# Designing an antibody against a PIN domain nuclease

The target is a PIN domain nuclease from Lentisphaerota.

Target sequence: MIILDTDICIELLRGNKQIIKKRSETEEPIGISFITVGELYYGAAKSVKPEYNTMLVEKFLLTALIFGSSCDSMKRFGQMKAELEKEGLRLADADLLVASIVQSASGTLVTGNTKHFSRIKALPVVNWLR

Starting antibody Fv, with each chain numbered sequentially: VH: EVQLVESGGGLVQPGGSLRLSCATSGYDDDTLSVHWVRQAPGKGLEWVASIRLSNSKTNYNQRFKGRFTISLDKSKRTAYLQMNSLRAEDTAVYYCASFSYSPFAYWGQGTLVTVSS VL: DIQMTQSPSSLSASVGDRVTITCRASQSNSSSNKHVVHWYQQKPGKAPKVLISYNDKLQSGVPSRFSGSGSGTDFTLTISSLQPEDFATYYCQHIWRSAWTFGQGTKVEIK

Predicted starting complex, target first:
Amino acid sequence: MIILDTDICIELLRGNKQIIKKRSETEEPIGISFITVGELYYGAAKSVKPEYNTMLVEKFLLTALIFGSSCDSMKRFGQMKAELEKEGLRLADADLLVASIVQSASGTLVTGNTKHFSRIKALPVVNWLR
Amino acid sequence: EVQLVESGGGLVQPGGSLRLSCATSGYDDDTLSVHWVRQAPGKGLEWVASIRLSNSKTNYNQRFKGRFTISLDKSKRTAYLQMNSLRAEDTAVYYCASFSYSPFAYWGQGTLVTVSS
Amino acid sequence: DIQMTQSPSSLSASVGDRVTITCRASQSNSSSNKHVVHWYQQKPGKAPKVLISYNDKLQSGVPSRFSGSGSGTDFTLTISSLQPEDFATYYCQHIWRSAWTFGQGTKVEIK
């Protein structure tokens, strides 16, 4: 299961040819977290063409699985946050929620920010932007 | 809009061969692959094969044991299904369909293949 | 590979009835519990038409009386208030690594 982070989804919607090619080569189902859904709608709402960009987001959302929260993903979120704090590391709660959802789904996170997420144990991460 | 037109169906004797064509017009930017799906009279849908547009990678339903071969002519935007060693149970309407990131699978109207003595 | 088992194989219902069609994916060696299922309507002599994609996403132009749900290995198509034009055969479809697998179909007859 491939789960796309928000930055990857934004590049896909902007027509980034490298990202479009990577998606076209992916044989696995593609998912996104509910956090990314909210961030995509936020980006559309604040854009210069909010109605047009909302329509692009909605068309994209028809092509992917949307992952919500579960007791398992929230248990993983709590454990992950506590472990990072013991190591003196901080990630925003939104990033921890994305990571915990990906881990709960036994998925791979696709993000341009691999260094950021590499701090999280047992989270497979791939970067489509390099 | 994607439009798909199948051709090449007809009557063929058992053991014979037939090549189906799927001509497409106006693949949109998010079209990934072309598929063949068949439906025997009064029966359900059965997937046959696919070919990916980006790299011509093929995939087959193992039930056909290499008797069928899918191919792509990118310059003509046409996919083909070569069917060899045909049997009576291969009698069906053969559809081509496109698959894309958009949740639409666009379908042709089908071409009838009849395998009979 | 994944097999898709649809039930019932046929049903008869009255206009206005709630109709539920189920589709079950066989377990595979996959570690993922997220299967992707699509639902099609096929009328006699016509090509199939997508109703629901990605488990629960209603396609443009499809009446809101159609809905999809399910997770893991069990999926349903629901018609909340059956209409005469809903006489058709319905198929679930699983897609995995460009391979398509169809359920055997459910014929819905209006009585």

All structures and binding changes here are computed predictions, not measurements.

## 1. Light-chain K34Q

Which way does binding move with light-chain K34Q?

Prediction: Binding improves. In CDR-L1, K34 rests against target F67, whereas the glutamine rests against target M1. Both partners are nonpolar, so a neutral side chain may suit this patch better than a charged one. This candidate becomes the reference.

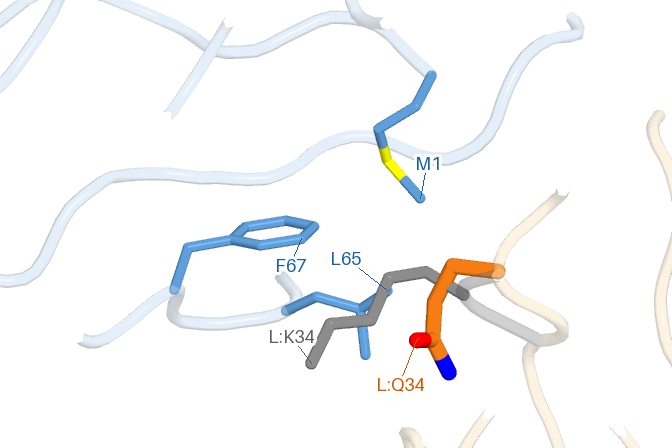
Light-chain K34Q near target M1, L65 and F67, with the old side chain gray, the new one orange and target residues blue. These views use one predicted model apiece and draw its polar contacts as dashes; the text goes by what most predictions agree on, which may be fewer bonds.

## 2. Heavy-chain Y101W and light-chain W96L

Does combining heavy-chain Y101W with light-chain W96L damage the interface?

Prediction: No, binding likely holds. In CDR-H3, Y101 lies against target R23 and T63 and hydrogen-bonds to the S24 backbone; tryptophan trades these for hydrophobic target L12 and F60. In CDR-L3, leucine gives up the contact W96 makes with target P29. Gains and losses may cancel, and neither mutation is kept.

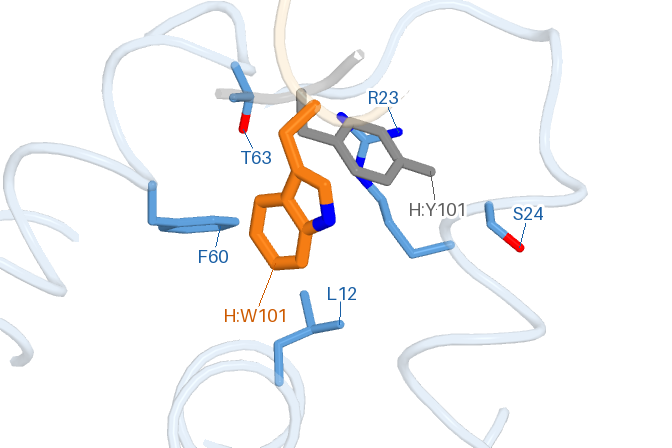
Heavy-chain Y101W with target L12, R23, S24, F60 and T63.

## 3. Light-chain V36L

Is binding lower or higher after light-chain V36L?

Prediction: Much lower. V36, in CDR-L1, sits against target P29 and L65. With leucine, the complex cannot be modelled reliably. Leucine is also hydrophobic but reaches farther, which suggests that space is tight. The reference keeps its valine.

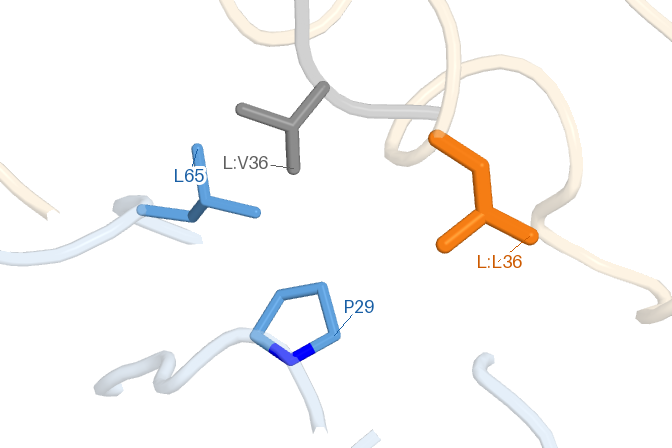
Light-chain V36L beside target P29 and L65.

## 4. Light-chain V36H

Does light-chain V36H make the antibody a less effective binder?

Prediction: Yes, far less effective. Again, no trustworthy arrangement of the complex emerges. A polar ring is plausibly too bulky for the spot valine fills against target P29 and L65. The mutation is dropped.

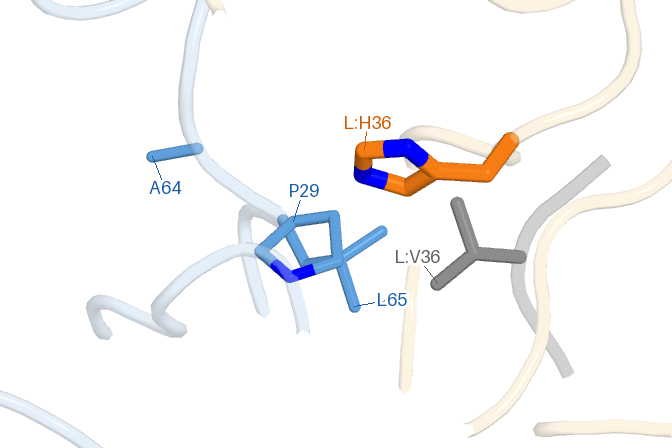
Light-chain V36H beside target P29, A64 and L65.

## 5. Heavy-chain Y101W

In which direction, if any, does heavy-chain Y101W alone shift binding?

Prediction: There is essentially no shift. Tryptophan keeps the tyrosine's contacts with target R23 and T63 and reaches I20, but loses the hydrogen bond to the S24 backbone. Extra nonpolar contact may just offset that loss. The reference stands.

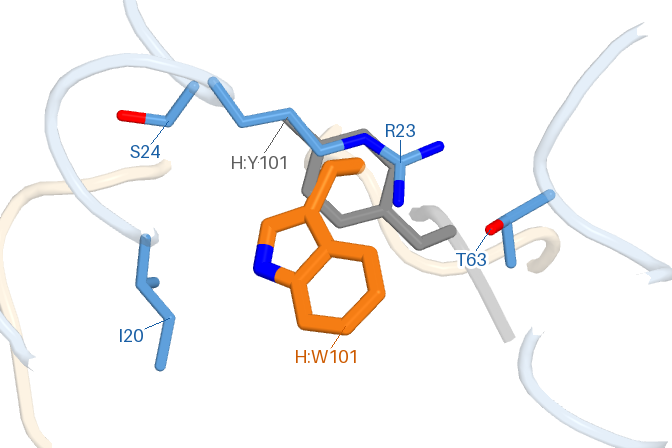
Heavy-chain Y101W with target I20, R23, S24 and T63.

## 6. Light-chain I95Y

Would light-chain I95Y harm the interface?

Prediction: No, it likely benefits binding. I95, in CDR-L3, has no consistent contact with the target. Tyrosine lies against target E27 and P29 and hydrogen-bonds to the E27 backbone. Light-chain S98 also gains a hydrogen bond to target E27, while light-chain Y54 loses its bond to the target T63 backbone.

The longer aromatic side chain appears to span a gap to this target loop. The new reference carries light-chain K34Q and I95Y.

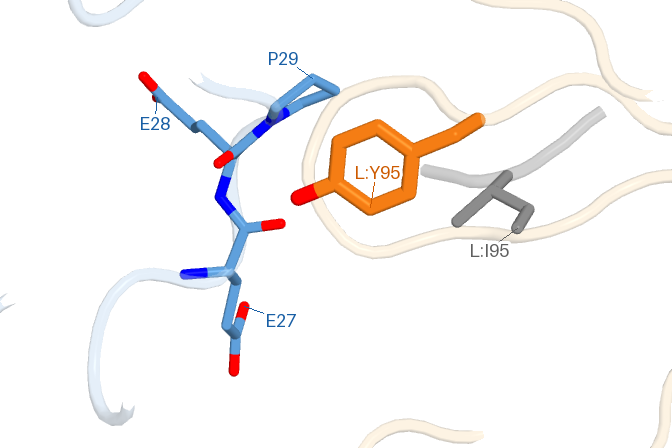
Light-chain I95Y with target E27, E28 and P29.

## 7. Heavy-chain Y101F and light-chain S98G

Do heavy-chain Y101F and light-chain S98G together lower or raise binding?

Prediction: Neither; it is essentially the same. Phenylalanine lacks the tyrosine's hydrogen bonds to the backbone of target R23 and S24, but its ring contacts both residues, plus I20 and T63. Glycine removes the CDR-L3 serine's bond to target E27.

Those bonds may be dispensable, or offset by a new one from heavy-chain S54 to target E25. Neither mutation goes forward.

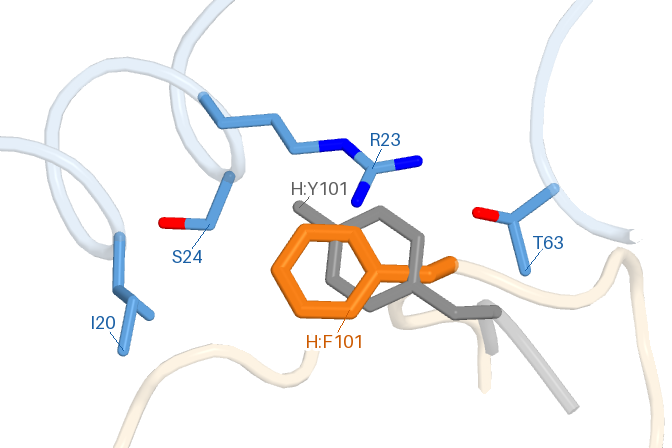
Heavy-chain Y101F with target I20, R23, S24 and T63.

## 8. Light-chain V36F

Is the antibody less effective at binding with light-chain V36F?

Prediction: Yes, by a wide margin. Valine's fit against target P29 and L65 gives way to a complex too uncertain to interpret. Leucine, histidine and phenylalanine differ in chemistry, but all are larger than valine, so crowding is the likeliest shared cause. Valine stays.

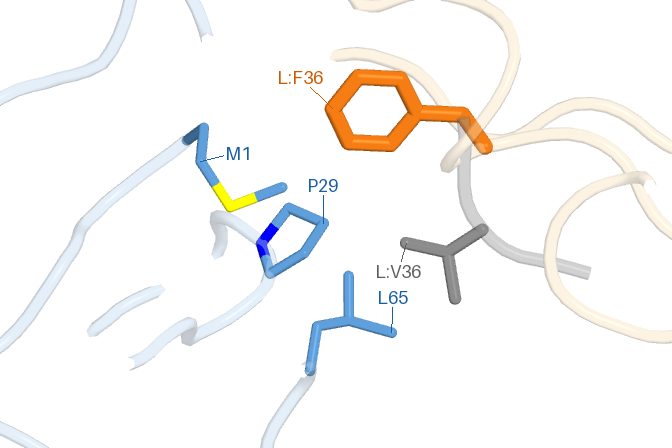
Light-chain V36F near target M1, P29 and L65.

## 9. Light-chain S53D

What does light-chain S53D do to binding?

Prediction: Binding deteriorates. This framework serine only grazes target L62, and aspartate makes no lasting contact. Contacts also shift elsewhere, and heavy-chain K57 loses its salt bridge to target E27. A charge beside a hydrophobic residue may be unfavorable, though the local contacts explain little. The reference is unchanged.

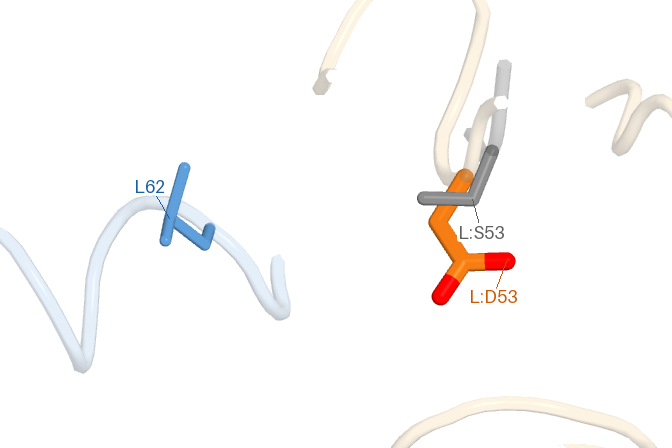
Light-chain S53D near target L62.

## 10. Light-chain Y95W

Does the interface suffer with light-chain Y95W?

Prediction: No, binding likely holds. Tryptophan loses the tyrosine's packing and backbone hydrogen bond with target E27, and only brushes target P29. The contacts do not explain why this costs so little, but they warn against crediting the tyrosine's benefit to its hydrogen bond alone. Tyrosine is retained.

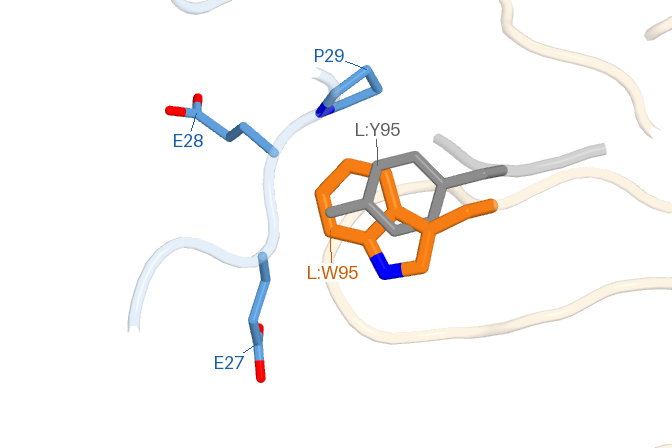
Light-chain Y95W with target E27, E28 and P29.

## 11. Heavy-chain Y101Q

Does binding end up lower or higher with heavy-chain Y101Q?

Prediction: Lower. Glutamine still touches target T63, but the tyrosine's contacts with target R23 and S24 disappear. Heavy-chain K57 and light-chain S98 also lose their bonds to target E27. Since the tryptophan and phenylalanine candidates hold steady, this site seems to need a broad aromatic face more than a polar tip. Glutamine is not adopted.

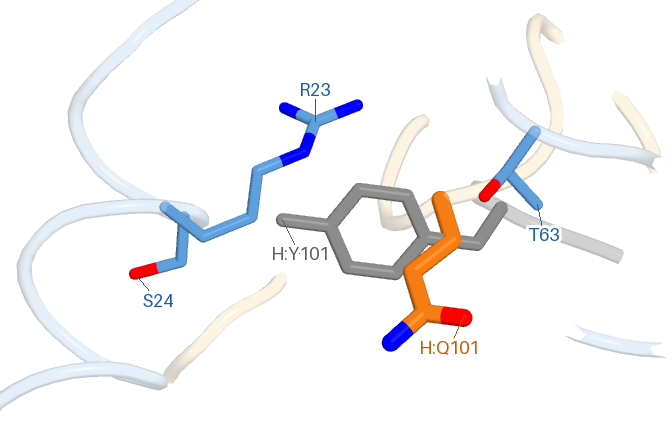
Heavy-chain Y101Q with target R23, S24 and T63.

## 12. Heavy-chain S54K and light-chain Y95R

Do heavy-chain S54K and light-chain Y95R leave the antibody less effective at binding?

Prediction: Yes, less effective. In CDR-H2, S54 hydrogen-bonds to the backbone of target S24, which lysine hardly reaches. Arginine preserves the tyrosine's bond to the target E27 backbone but loses its packing against E27 and P29.

Although this stretch of the target is acidic, neither new positive charge forms a salt bridge. Either mutation could be responsible, and both are discarded.

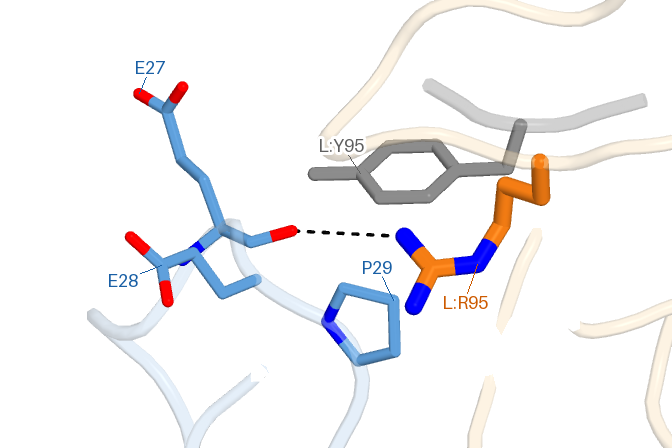
Light-chain Y95R with target E27, E28 and P29.

## 13. Heavy-chain R52H and K57V

How does binding respond to heavy-chain R52H with K57V?

Prediction: Binding deteriorates. In CDR-H2, R52 hydrogen-bonds to the backbone of target S24 and T26 and lies against E25 and E27; histidine keeps only the E27 contact. K57 forms a salt bridge with target E27, while valine has no stable partner.

Long, positive side chains plausibly suit this acidic stretch, though the two mutations cannot be judged separately. The reference keeps both original residues.

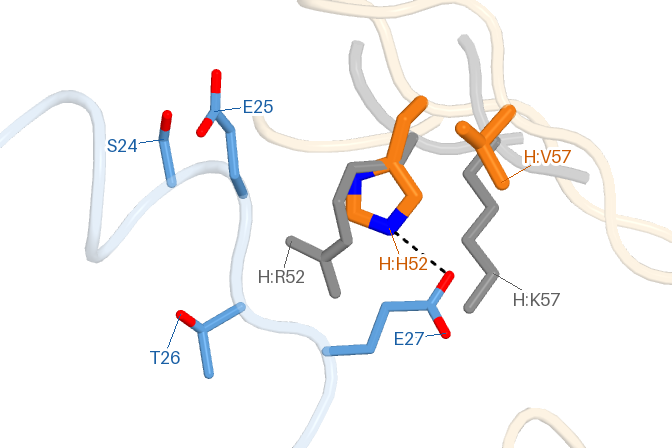
Heavy-chain R52H and K57V with target S24, E25, T26 and E27.

## 14. Heavy-chain L32G

Is heavy-chain L32G damaging to the interface?

Prediction: No, binding likely benefits. In CDR-H1, L32 leans on target S24; glycine instead hydrogen-bonds to that serine through its own backbone. Heavy-chain F99 now contacts target T26 and E27, and heavy-chain S54 bonds to target E25.

Removing the side chain may let the antibody settle closer, outweighing the loss of the heavy-chain K57 salt bridge and of hydrogen bonds from heavy-chain R52 and Y101. L32G joins the reference.

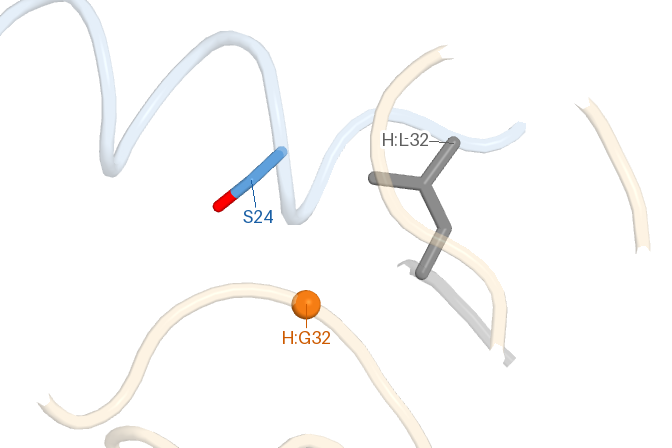
Heavy-chain L32G beside target S24.

## 15. Heavy-chain Y101W and S102I

Is binding lower or higher after heavy-chain Y101W and S102I?

Prediction: Higher. Tryptophan keeps the tyrosine's contacts with target R23, S24 and T63 and extends to hydrophobic L12, I20 and F60. It also hydrogen-bonds to target S24 and, through its backbone, to R23. Isoleucine rests on target T63, where S102 has no steady partner. Heavy-chain G32 loses its hydrogen bond.

Together, the CDR-H3 mutations appear to cover more nonpolar surface. Y101W alone is neutral in candidate 5, but that reference lacks light-chain I95Y and heavy-chain L32G, so neither mutation can take sole credit. Both are kept.

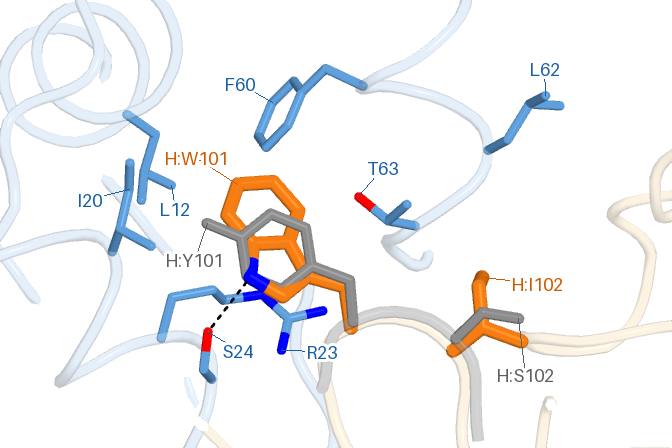
Heavy-chain Y101W and S102I with target L12, I20, R23, S24, F60, L62 and T63.

## The resulting design

Candidate 15 is the best overall, with a confidently modelled interface and far better predicted binding than the start. It carries light-chain K34Q and I95Y and heavy-chain L32G, Y101W and S102I.

Final sequence: VH: EVQLVESGGGLVQPGGSLRLSCATSGYDDDTGSVHWVRQAPGKGLEWVASIRLSNSKTNYNQRFKGRFTISLDKSKRTAYLQMNSLRAEDTAVYYCASFSWIPFAYWGQGTLVTVSS VL: DIQMTQSPSSLSASVGDRVTITCRASQSNSSSNQHVVHWYQQKPGKAPKVLISYNDKLQSGVPSRFSGSGSGTDFTLTISSLQPEDFATYYCQHYWRSAWTFGQGTKVEIK

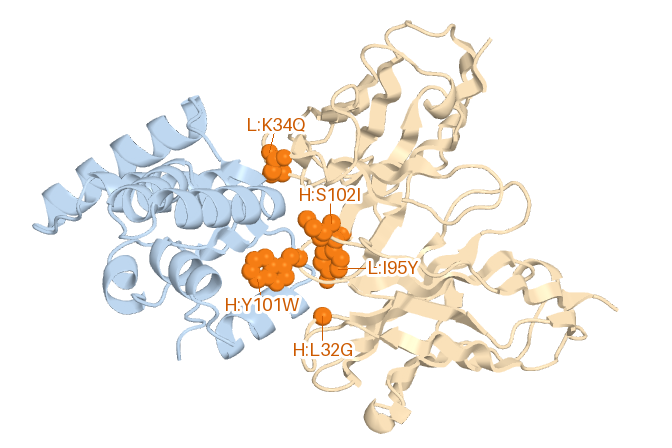
The final complex, with the target pale blue, the antibody pale orange and side chains that differ from the start as orange spheres.

## What does this target want from a binder?

Against the target's helical patch of L12, I20, R23, S24, F60 and T63, the predictions favor an aromatic at heavy-chain 101, best as tryptophan paired with isoleucine at 102. Beside target S24, they favor glycine over leucine at heavy-chain 32.

Along target E25 to P29, they favor tyrosine or tryptophan at light-chain 95, and retaining heavy-chain R52, S54 and K57. Near target P29, L65 and F67, they favor compact valine at light-chain 36 and neutral glutamine at 34.

Above all, the predictions argue against enlarging light-chain V36. They also disfavor aspartate at light-chain 53, glutamine at heavy-chain 101, and the pairing of heavy-chain S54K with light-chain Y95R.